# A nanobody against a putative fungal DNA damage response protein

The target was a putative DNA damage response protein from fungi, or possibly one domain of it.

Target sequence: MSALTNPVNWILAAVLGYISYNFFAAAAAPELPPPRPKLPALVFKEYTPKELTEFDGRTDDTRILIAVQGKIFDVTRGRNFYGPGGPYGNFAGRDASRGLAKNSFDSEMLVPVDGPIDKLEDLTDDEKEALSDWAMHFEGKYQHVGTLVENKN

Starting nanobody, numbered sequentially: QVQLQESGGGLVQPGGSLRLSCTASESISSILIIGWYRQISGKERELVARIATKNGGTDYSDSVKGRFTITRDNTKNTVYLQMNSLKRGDTAVYYCNADFLRSSDLEQIWGQGTQVTVSS

Predicted complex (target, then binder):
């Protein structure tokens, strides 16, 4: 089998391969995921508990909304905490007030979405203070995008 | 800076028991939730057990419910994981984790991990 007769051709092929690889690698390289879609500025609106459930972050394109003390916050950029697999992911798309106030993950902390909003009348002073600290966290870090209102019937 | 130190890992036979300890280096009054996650080789880190510091409420993964018990000792800033009826599938690195809210910031702290190996 004859050896390569013109080494310049091999050098040119390597150079072209290198250039092509860099060009296609740059074009084919996964970019960093885009920041979660820059959603249009939200018009401040009312949400029912049923409507809120649509915003549970089930996909990267789904917003994560959480209600705390009747205020609704867009916590999508906090997905590491509030998204699927996060330590507070059970509250995604829900009224988190009772669970945050009581520091509890029990399913009983989440009232049925087709029922009345949890009035929180049984909270102790310590639980109210804990909920207030959580509300300060959401108010200071996340966009306030609406209010929680009763389901229409 | 708060640090978490795990201890109590080791080698144990199937059916045996171990107790893990996690001690916080500073006062834990601001800690909201403290508990244990594990990473089985080749898998993602998963919850094992956690306890809410204020009311003592507990949460366990289904795979350990009834076999593992989480408790705490506030006087020692320590959380314990009692692991009974250990199975080969419990072999993992066990990590202590704490969440706390400080100046409106929610933060997590992780320990360095302790190996638990269940083998005959």
């Amino acid at each position: 089998m004859s050896a390569l007769t013109n080494p310049v051709n091999w050098i040119l092929a390597a150079v072209l391969g290198y250039i092509s690889y860099n060009f296609f690698a740059a074009a084919a390289a996964p970019e960093l995921p885009p920041p979660r879609p820059k959603l249009p500025a939200l018009v401040f609106k009312e949400y029912t508990p049923k409507e809120l459930t649509e915003f549970d972050g089930r996909t990267d394109d789904t917003r994560i909304l959480i209600a705390v003390q009747g205020k609704i916050f867009d916590v999508t950029r906090g997905r590491n905490f509030y998204g699927p697999g996060g330590p507070y992911g059970n509250f995604a798309g829900r009224d988190a007030s009772r669970g945050l106030a009581k520091n509890s993950f029990d399913s009983e902390m989440l009232v049925p979405v087709d029922g009345p909003i949890d009035k929180l009348e049984d909270l102790t002073d310590d639980e109210k203070e804990a909920l207030s600290d959580w509300a300060m966290h959401f108010e200071g870090k996340y966009q306030h995008v609406g209010t929680l209102v009763e389901n229409k019937n | 800076q708060v640090q978490l130190q795990e201890s109590g890992g080791g080698l144990v036979q199937p059916g045996g028991s171990l107790r893990l300890s996690c001690t916080a280096s500073e006062s834990i009054s601001s800690i909201l939730i403290i508990g244990w996650y594990r990473q089985i080789s080749g898998k993602e880190r998963e919850l094992v057990a956690r306890i809410a510091t204020k009311n003592g409420g507990t949460d366990y993964s289904d795979s350990v419910k009834g076999r593992f018990t989480i408790t705490r000792d506030n006087t020692k800033n320590t959380v314990y994981l009692q692991m009974n009826s250990l199975k080969r599938g419990d072999t993992a690195v066990y990590y202590c984790n704490a969440d706390f809210l400080r100046s409106s910031d929610l933060e997590q702290i992780w320990g360095q991990g302790t190996q638990v190996t269940v083998s005959s």

All structures and outcomes described here were computed from models of the interface, and none was measured.

## The CDR loops and the target's aromatic surface

The first mutant, D99I, came out ahead of the starting design in the prediction. Asp99, in the nanobody's CDR3, had hydrogen-bonded to the target's Tyr88. Isoleucine gave up that bond and packed against Phe81, Pro87 and Tyr88, while the nanobody's Asn55 gained a hydrogen bond to the target's Asn103 backbone. This ring-lined patch probably suited a hydrocarbon better than a charge, which is costly to strip of water. D99I was carried forward.

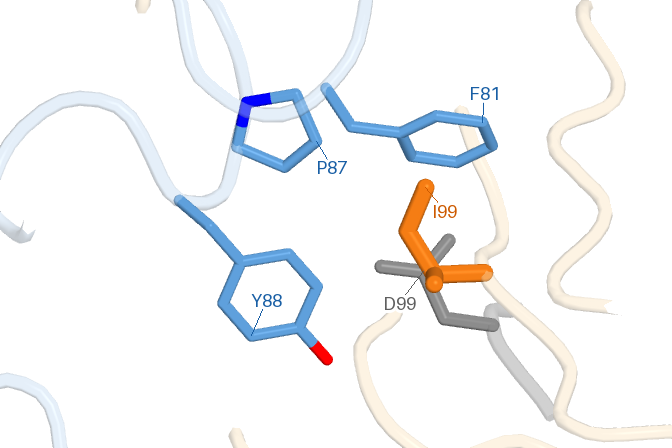
D99I beside the target's Phe81, Pro87 and Tyr88, with the old side chain gray, the new one orange and target residues blue. These views use one predicted model apiece and draw its polar contacts as dashes; the text counts only contacts that most of the models share.

R50S, in CDR2, was a far poorer predicted binder than the best design so far. Arg50 had hydrogen-bonded to the backbone of the target's Pro87 and rested against Phe105. The mutant could not be placed reliably, but serine was presumably too short to fill that space.

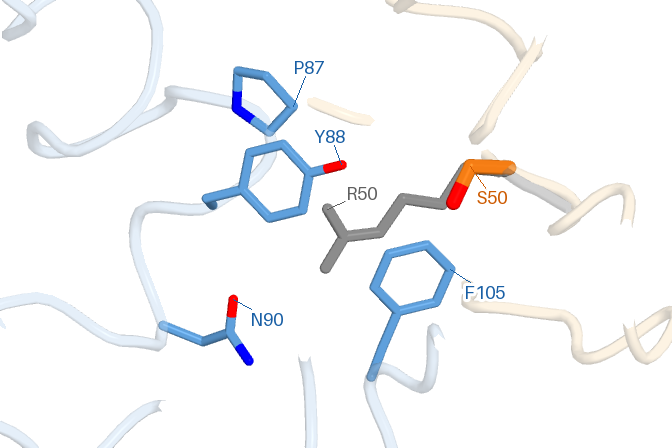
R50S laid onto the earlier design's pose, near the target's Pro87, Tyr88 and Phe105.

With I33W, in CDR1, the design came out behind in the prediction. Ile33 had nestled against the target's Tyr88 and Phe105, where a tryptophan may have been too bulky. The mutant's binding position was uncertain, so this remained an inference.

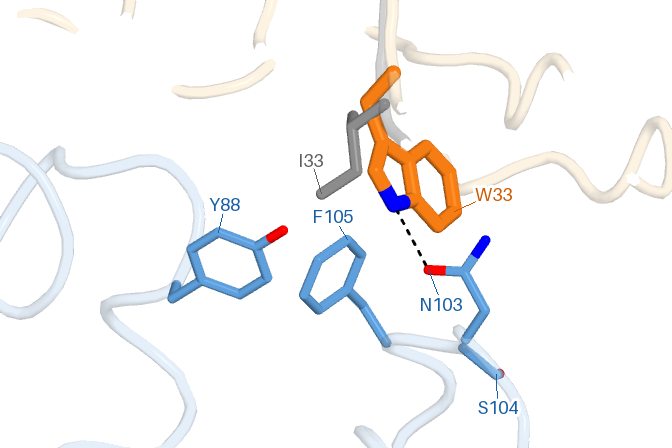
I33W with the target's Tyr88, Asn103 and Phe105.

Combining L32E, R50Y and L106F gave a much poorer predicted binder. The mutations put a charge where Leu32 had touched the target's Trp134, replaced Arg50 with a ring, and enlarged CDR3's Leu106, which had lain against the target's Phe81, Tyr88 and Trp134. No trustworthy complex emerged, and this mutant alone could not apportion the blame.

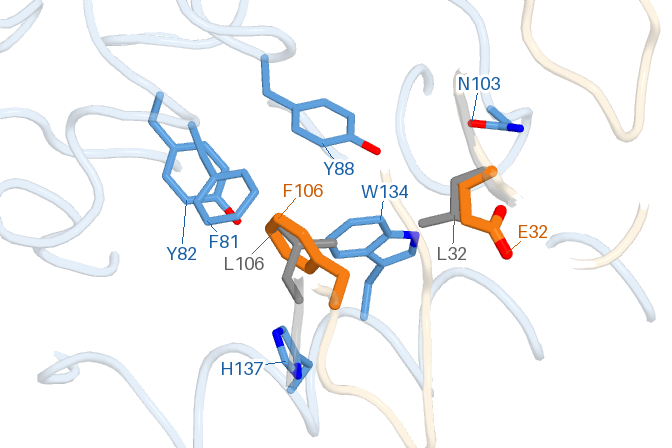
L106F and L32E laid onto the earlier design's pose, near the target's Phe81, Tyr88, Asn103 and Trp134.

## CDR3 against Phe81 and Tyr88

I99F came out behind the best design so far in the prediction, with no dependable binding position. Phenylalanine kept the hydrophobic character of Ile99, so its large, flat ring was the likely difficulty beside the target's Phe81, Pro87 and Tyr88.

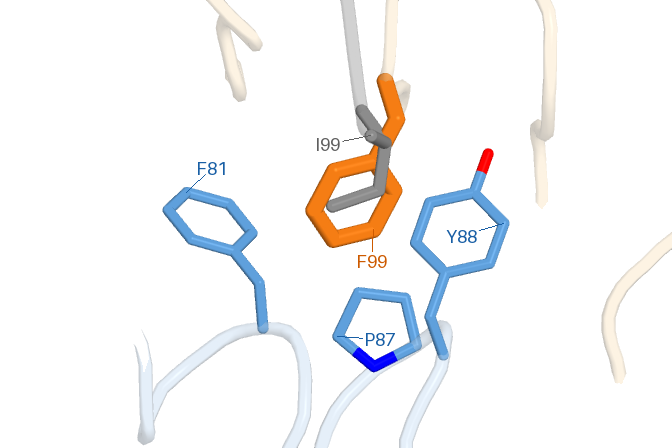
I99F next to the target's Phe81, Pro87 and Tyr88.

Proline at the same position, I99P, made a far poorer predicted binder. The model again failed to settle on a complex. Proline lacks a backbone NH and restricts the chain, so it may have distorted the base of CDR3 as well as removing the isoleucine's packing.

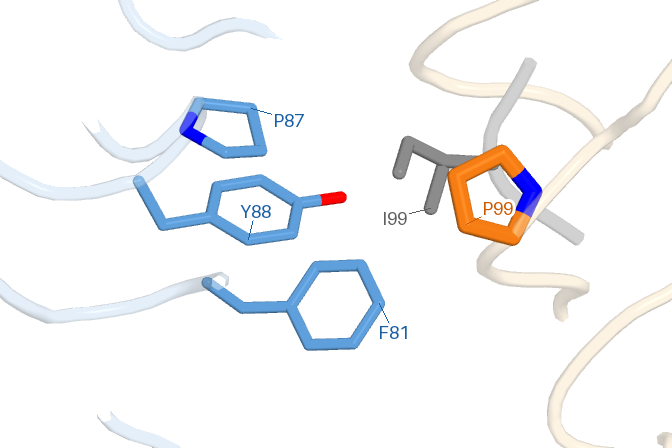
I99P with the target's Phe81, Pro87 and Tyr88.

L106I was a poorer predicted binder. Like leucine, the isoleucine touched the target's Phe81, Tyr88 and Trp134, and it also reached His137. The nanobody's Asp105 gained a salt bridge to the target's Lys141, but its Ile99 lost contact with Phe81. Branching closer to the backbone may have disturbed the fit of CDR3, though the contacts did not clearly explain the loss.

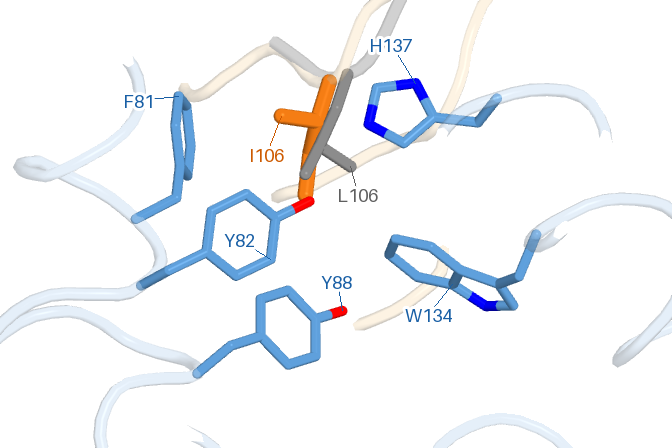
L106I among the target's Phe81, Tyr88, Trp134 and His137.

I99V came out about level with the best design so far in the prediction. The shorter valine still lay against the target's Pro87 and Tyr88 but no longer reached Phe81, and the nanobody's Gln108 picked up a hydrogen bond to the target's Asn80 backbone. A compact, branched hydrocarbon seemed sufficient here. Isoleucine stayed in the design.

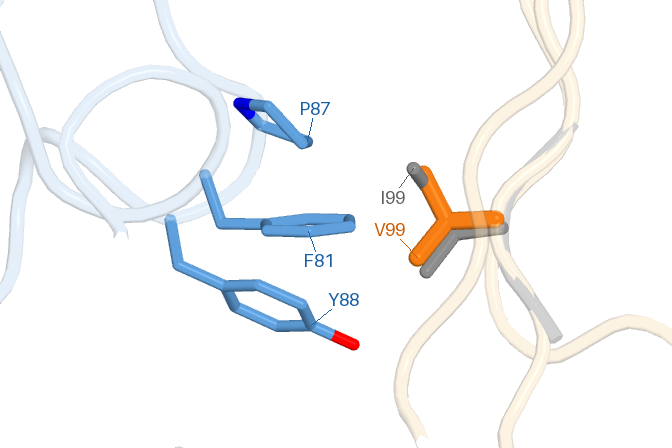
I99V beside the target's Phe81, Pro87 and Tyr88.

On its own, L106F fell far behind in the prediction, and its placement on the target was unreliable. The space that Leu106 occupied among the target's Phe81, Tyr88 and Trp134 apparently demanded a particular shape, which neither isoleucine nor phenylalanine matched. This mutation could have been enough to explain the earlier triple mutant's result.

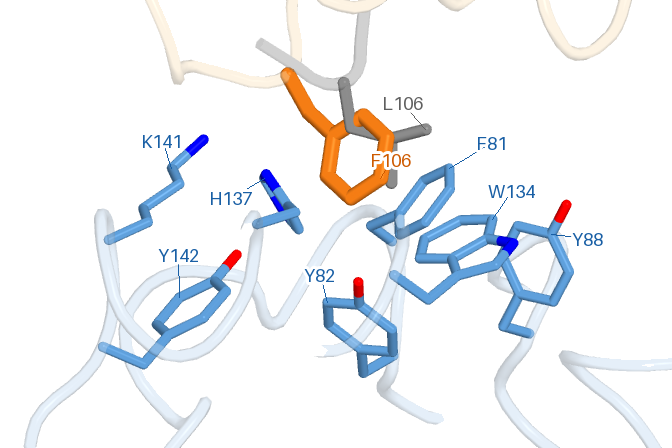
L106F near the target's Phe81, Tyr88, Trp134 and His137.

## CDR1 and CDR2 along the Phe105 loop

The mutant carrying I33V, R50Y and D59G was a poorer predicted binder than the best design so far. The nanobody's Ile33, Arg50 and Asp59 had all leaned on the target's Phe105. Shortening the first, reshaping the second and removing the third side chain may have dismantled that cradle, but there was no convincing complex to inspect, and the effects could not be separated.

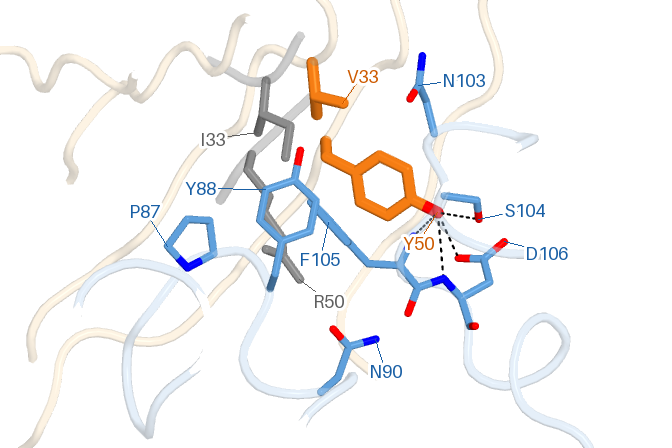
R50Y and I33V with the target's Pro87, Tyr88 and Phe105.

L32T, A52G and D105E together came out behind in the prediction. Thr32 touched the target's Asn103 but lacked Leu32's backbone hydrogen bond to it and the contact with Trp134. Gly52 only grazed Asn103, whereas alanine had packed against both Asn103 and Phe105. The nanobody's Asn55 also lost its bond to Asn103, and Ile99 its contact with Phe81. In CDR3, Glu105 formed a salt bridge with the target's Lys141, which apparently did not make up for these losses.

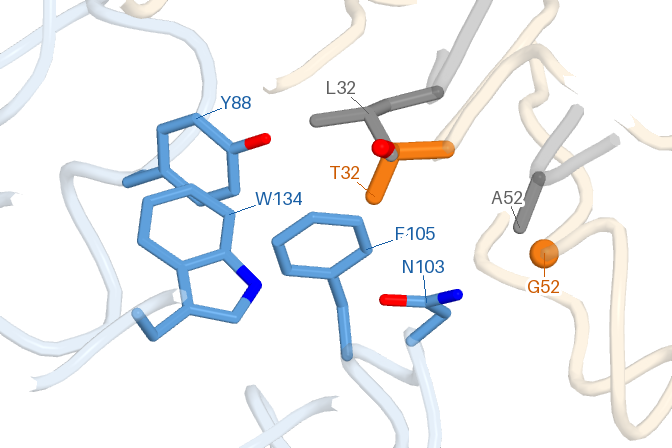
L32T and A52G near the target's Asn103, Phe105 and Trp134.

G57S, in CDR2, yielded a better predicted binder. Glycine had scarcely met the target's Phe105. Serine packed against the target's Ser104 and hydrogen-bonded to Asp106 and the Phe105 backbone, so a small hydroxyl seemed well matched to this polar stretch of loop.

The neighbours rearranged too. The nanobody's Arg50 gained a bond to the target's Gly86 backbone, and Lys54 touched Asn103. Asn55 traded its bonds to the target's Lys102 and Asn103 for contact with the target's Ser104, while Ile99 slipped off Tyr88. G57S joined D99I in the best design so far.

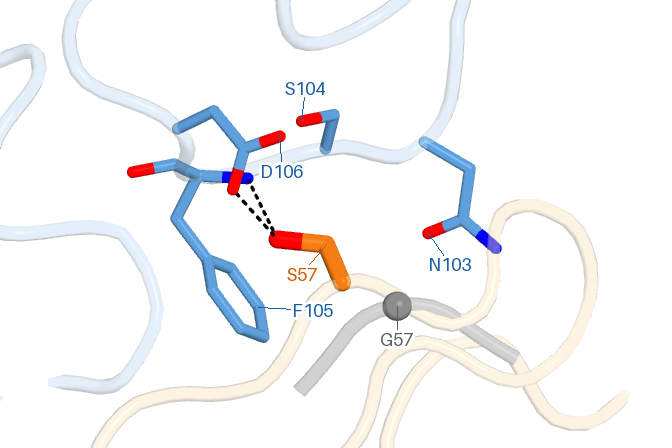
G57S alongside the target's Ser104, Phe105 and Asp106.

I33L came out behind that design in the prediction. Leucine met the same target residues as isoleucine, Tyr88 and Phe105, and the differences lay in CDR2. Asn55 regained its bond to the target's Lys102 backbone, but Arg50 lost its bond to Gly86, Ala52 left Phe105 and Lys54 left Asn103. In these surroundings, leucine may have nudged the neighbouring loop out of place.

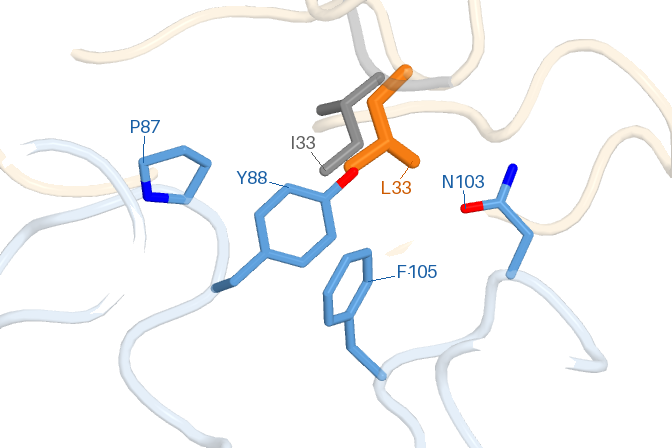
I33L with the target's Pro87, Tyr88 and Phe105.

When I33L was combined with R50L and L101F, the result was a far better predicted binder than the best design so far. Leu33 still packed against the target's Tyr88 and Phe105. Leu50 gave up arginine's hydrogen bonds to the Gly86 and Pro87 backbone but kept the packing on Pro87 and Phe105. In CDR3, Phe101 lay against the target's Trp134 and His137, without Leu101's contact with Asp133. The nanobody's Asn55 again bonded to the target's Lys102 and Asn103 backbone, although some CDR2 packing by Ala52, Lys54 and Asn55 was lost.

The leucines may have formed a better hydrophobic seat for Phe105, and Phe101 may have suited its aromatic neighbours. No single mutation could take the credit, but since I33L alone had been unfavorable, the gain depended on one or both of its partners. All three were carried forward.

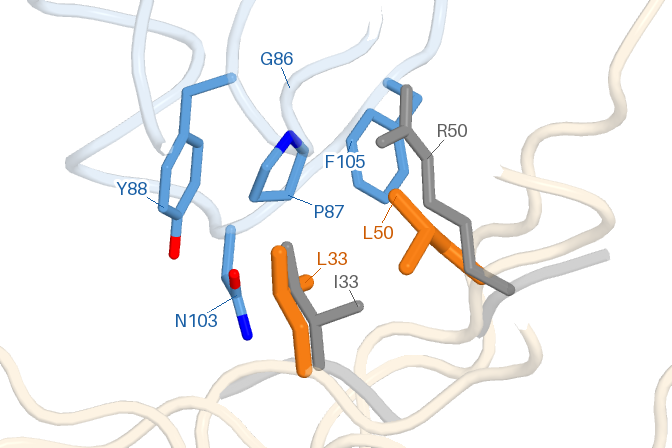
R50L and I33L near the target's Gly86, Pro87, Tyr88 and Phe105.

## The His137 helix and the interface rim

F101Y came out far behind the best design so far in the prediction. Tyrosine kept the contact with the target's His137 but lost Trp134, and the nanobody's Ser104 lost its backbone hydrogen bond to His137. A new bond from Ser57 to the target's Ser104 did not compensate. The added hydroxyl probably fitted poorly against the helix and displaced the ring.

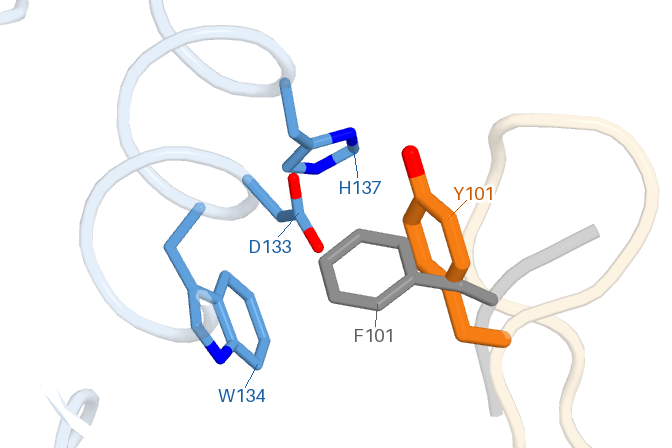
F101Y beside the target's Asp133, Trp134 and His137.

The combination of L32V, L50F and S104R was a much poorer predicted binder. Val32 kept the backbone hydrogen bond to the target's Asn103, and Phe50 still touched Pro87 and Phe105. The nanobody's Arg104 preserved the backbone bond to His137 and added contact with Met136. With so little visibly lost, the contacts did not explain the drop.

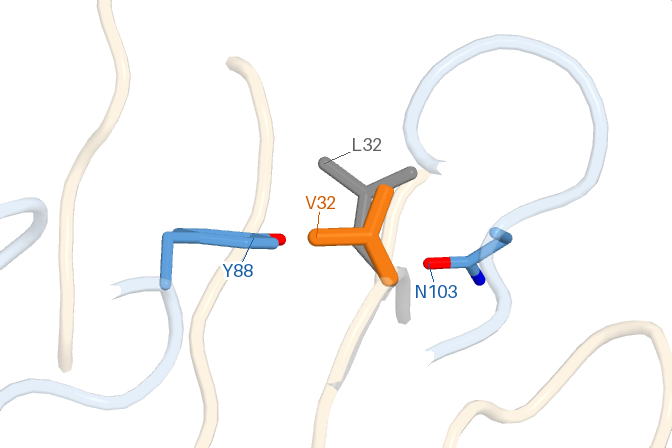
L32V near the target's Tyr88 and Asn103, with the old binder laid onto the new pose.

## The complex as a whole

The best design overall carried I33L, R50L, G57S, D99I and L101F. It was a far better predicted binder than the starting nanobody, and its interface was modelled with confidence.

Final sequence: QVQLQESGGGLVQPGGSLRLSCTASESISSILLIGWYRQISGKERELVALIATKNGSTDYSDSVKGRFTITRDNTKNTVYLQMNSLKRGDTAVYYCNAIFFRSSDLEQIWGQGTQVTVSS

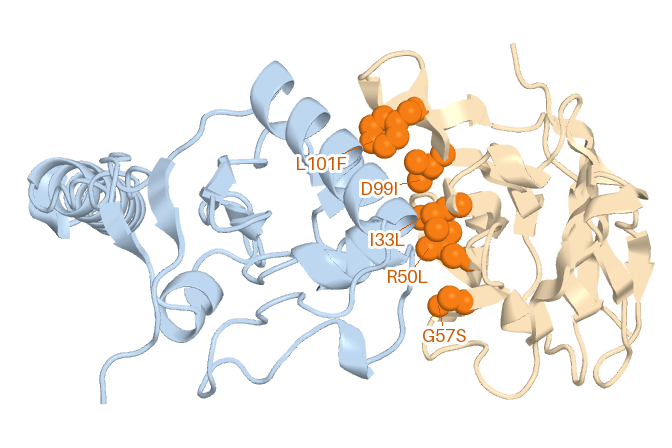
The final complex, with the target pale blue, the nanobody pale orange and side chains that differ from the start as orange spheres.

## What this target wants from a binder

The predictions favored closely fitted hydrophobic side chains against the target's exposed rings. In CDR3, that meant isoleucine or valine at 99 beside the target's Pro87, leucine at 106 against Phe81 and Trp134, and phenylalanine at 101 against Trp134 and His137. Leucines at binder positions 33 and 50 covered the target's Tyr88, Pro87 and Phe105, though their support, like that for Phe101 over leucine, came only from the three mutations together.

Around this core, the models favored small polar groups and backbone hydrogen bonds. The binder's Ser57, Asn55 and Leu32 backbone held the target's loop from Lys102 to Phe105, and the binder's Ser104 backbone held His137.

The predictions argued against large rings at binder positions 33, 99 and 106, isoleucine at 106, aspartate or proline at 99, serine at 50 and tyrosine at 101. Aromatics at 50 appeared only in combinations that fell behind, as did changes to Leu32. Neither mutant that gained a salt bridge to the target's Lys141 came out ahead, which suggested that the fit of the core mattered more than added charge pairs at the rim.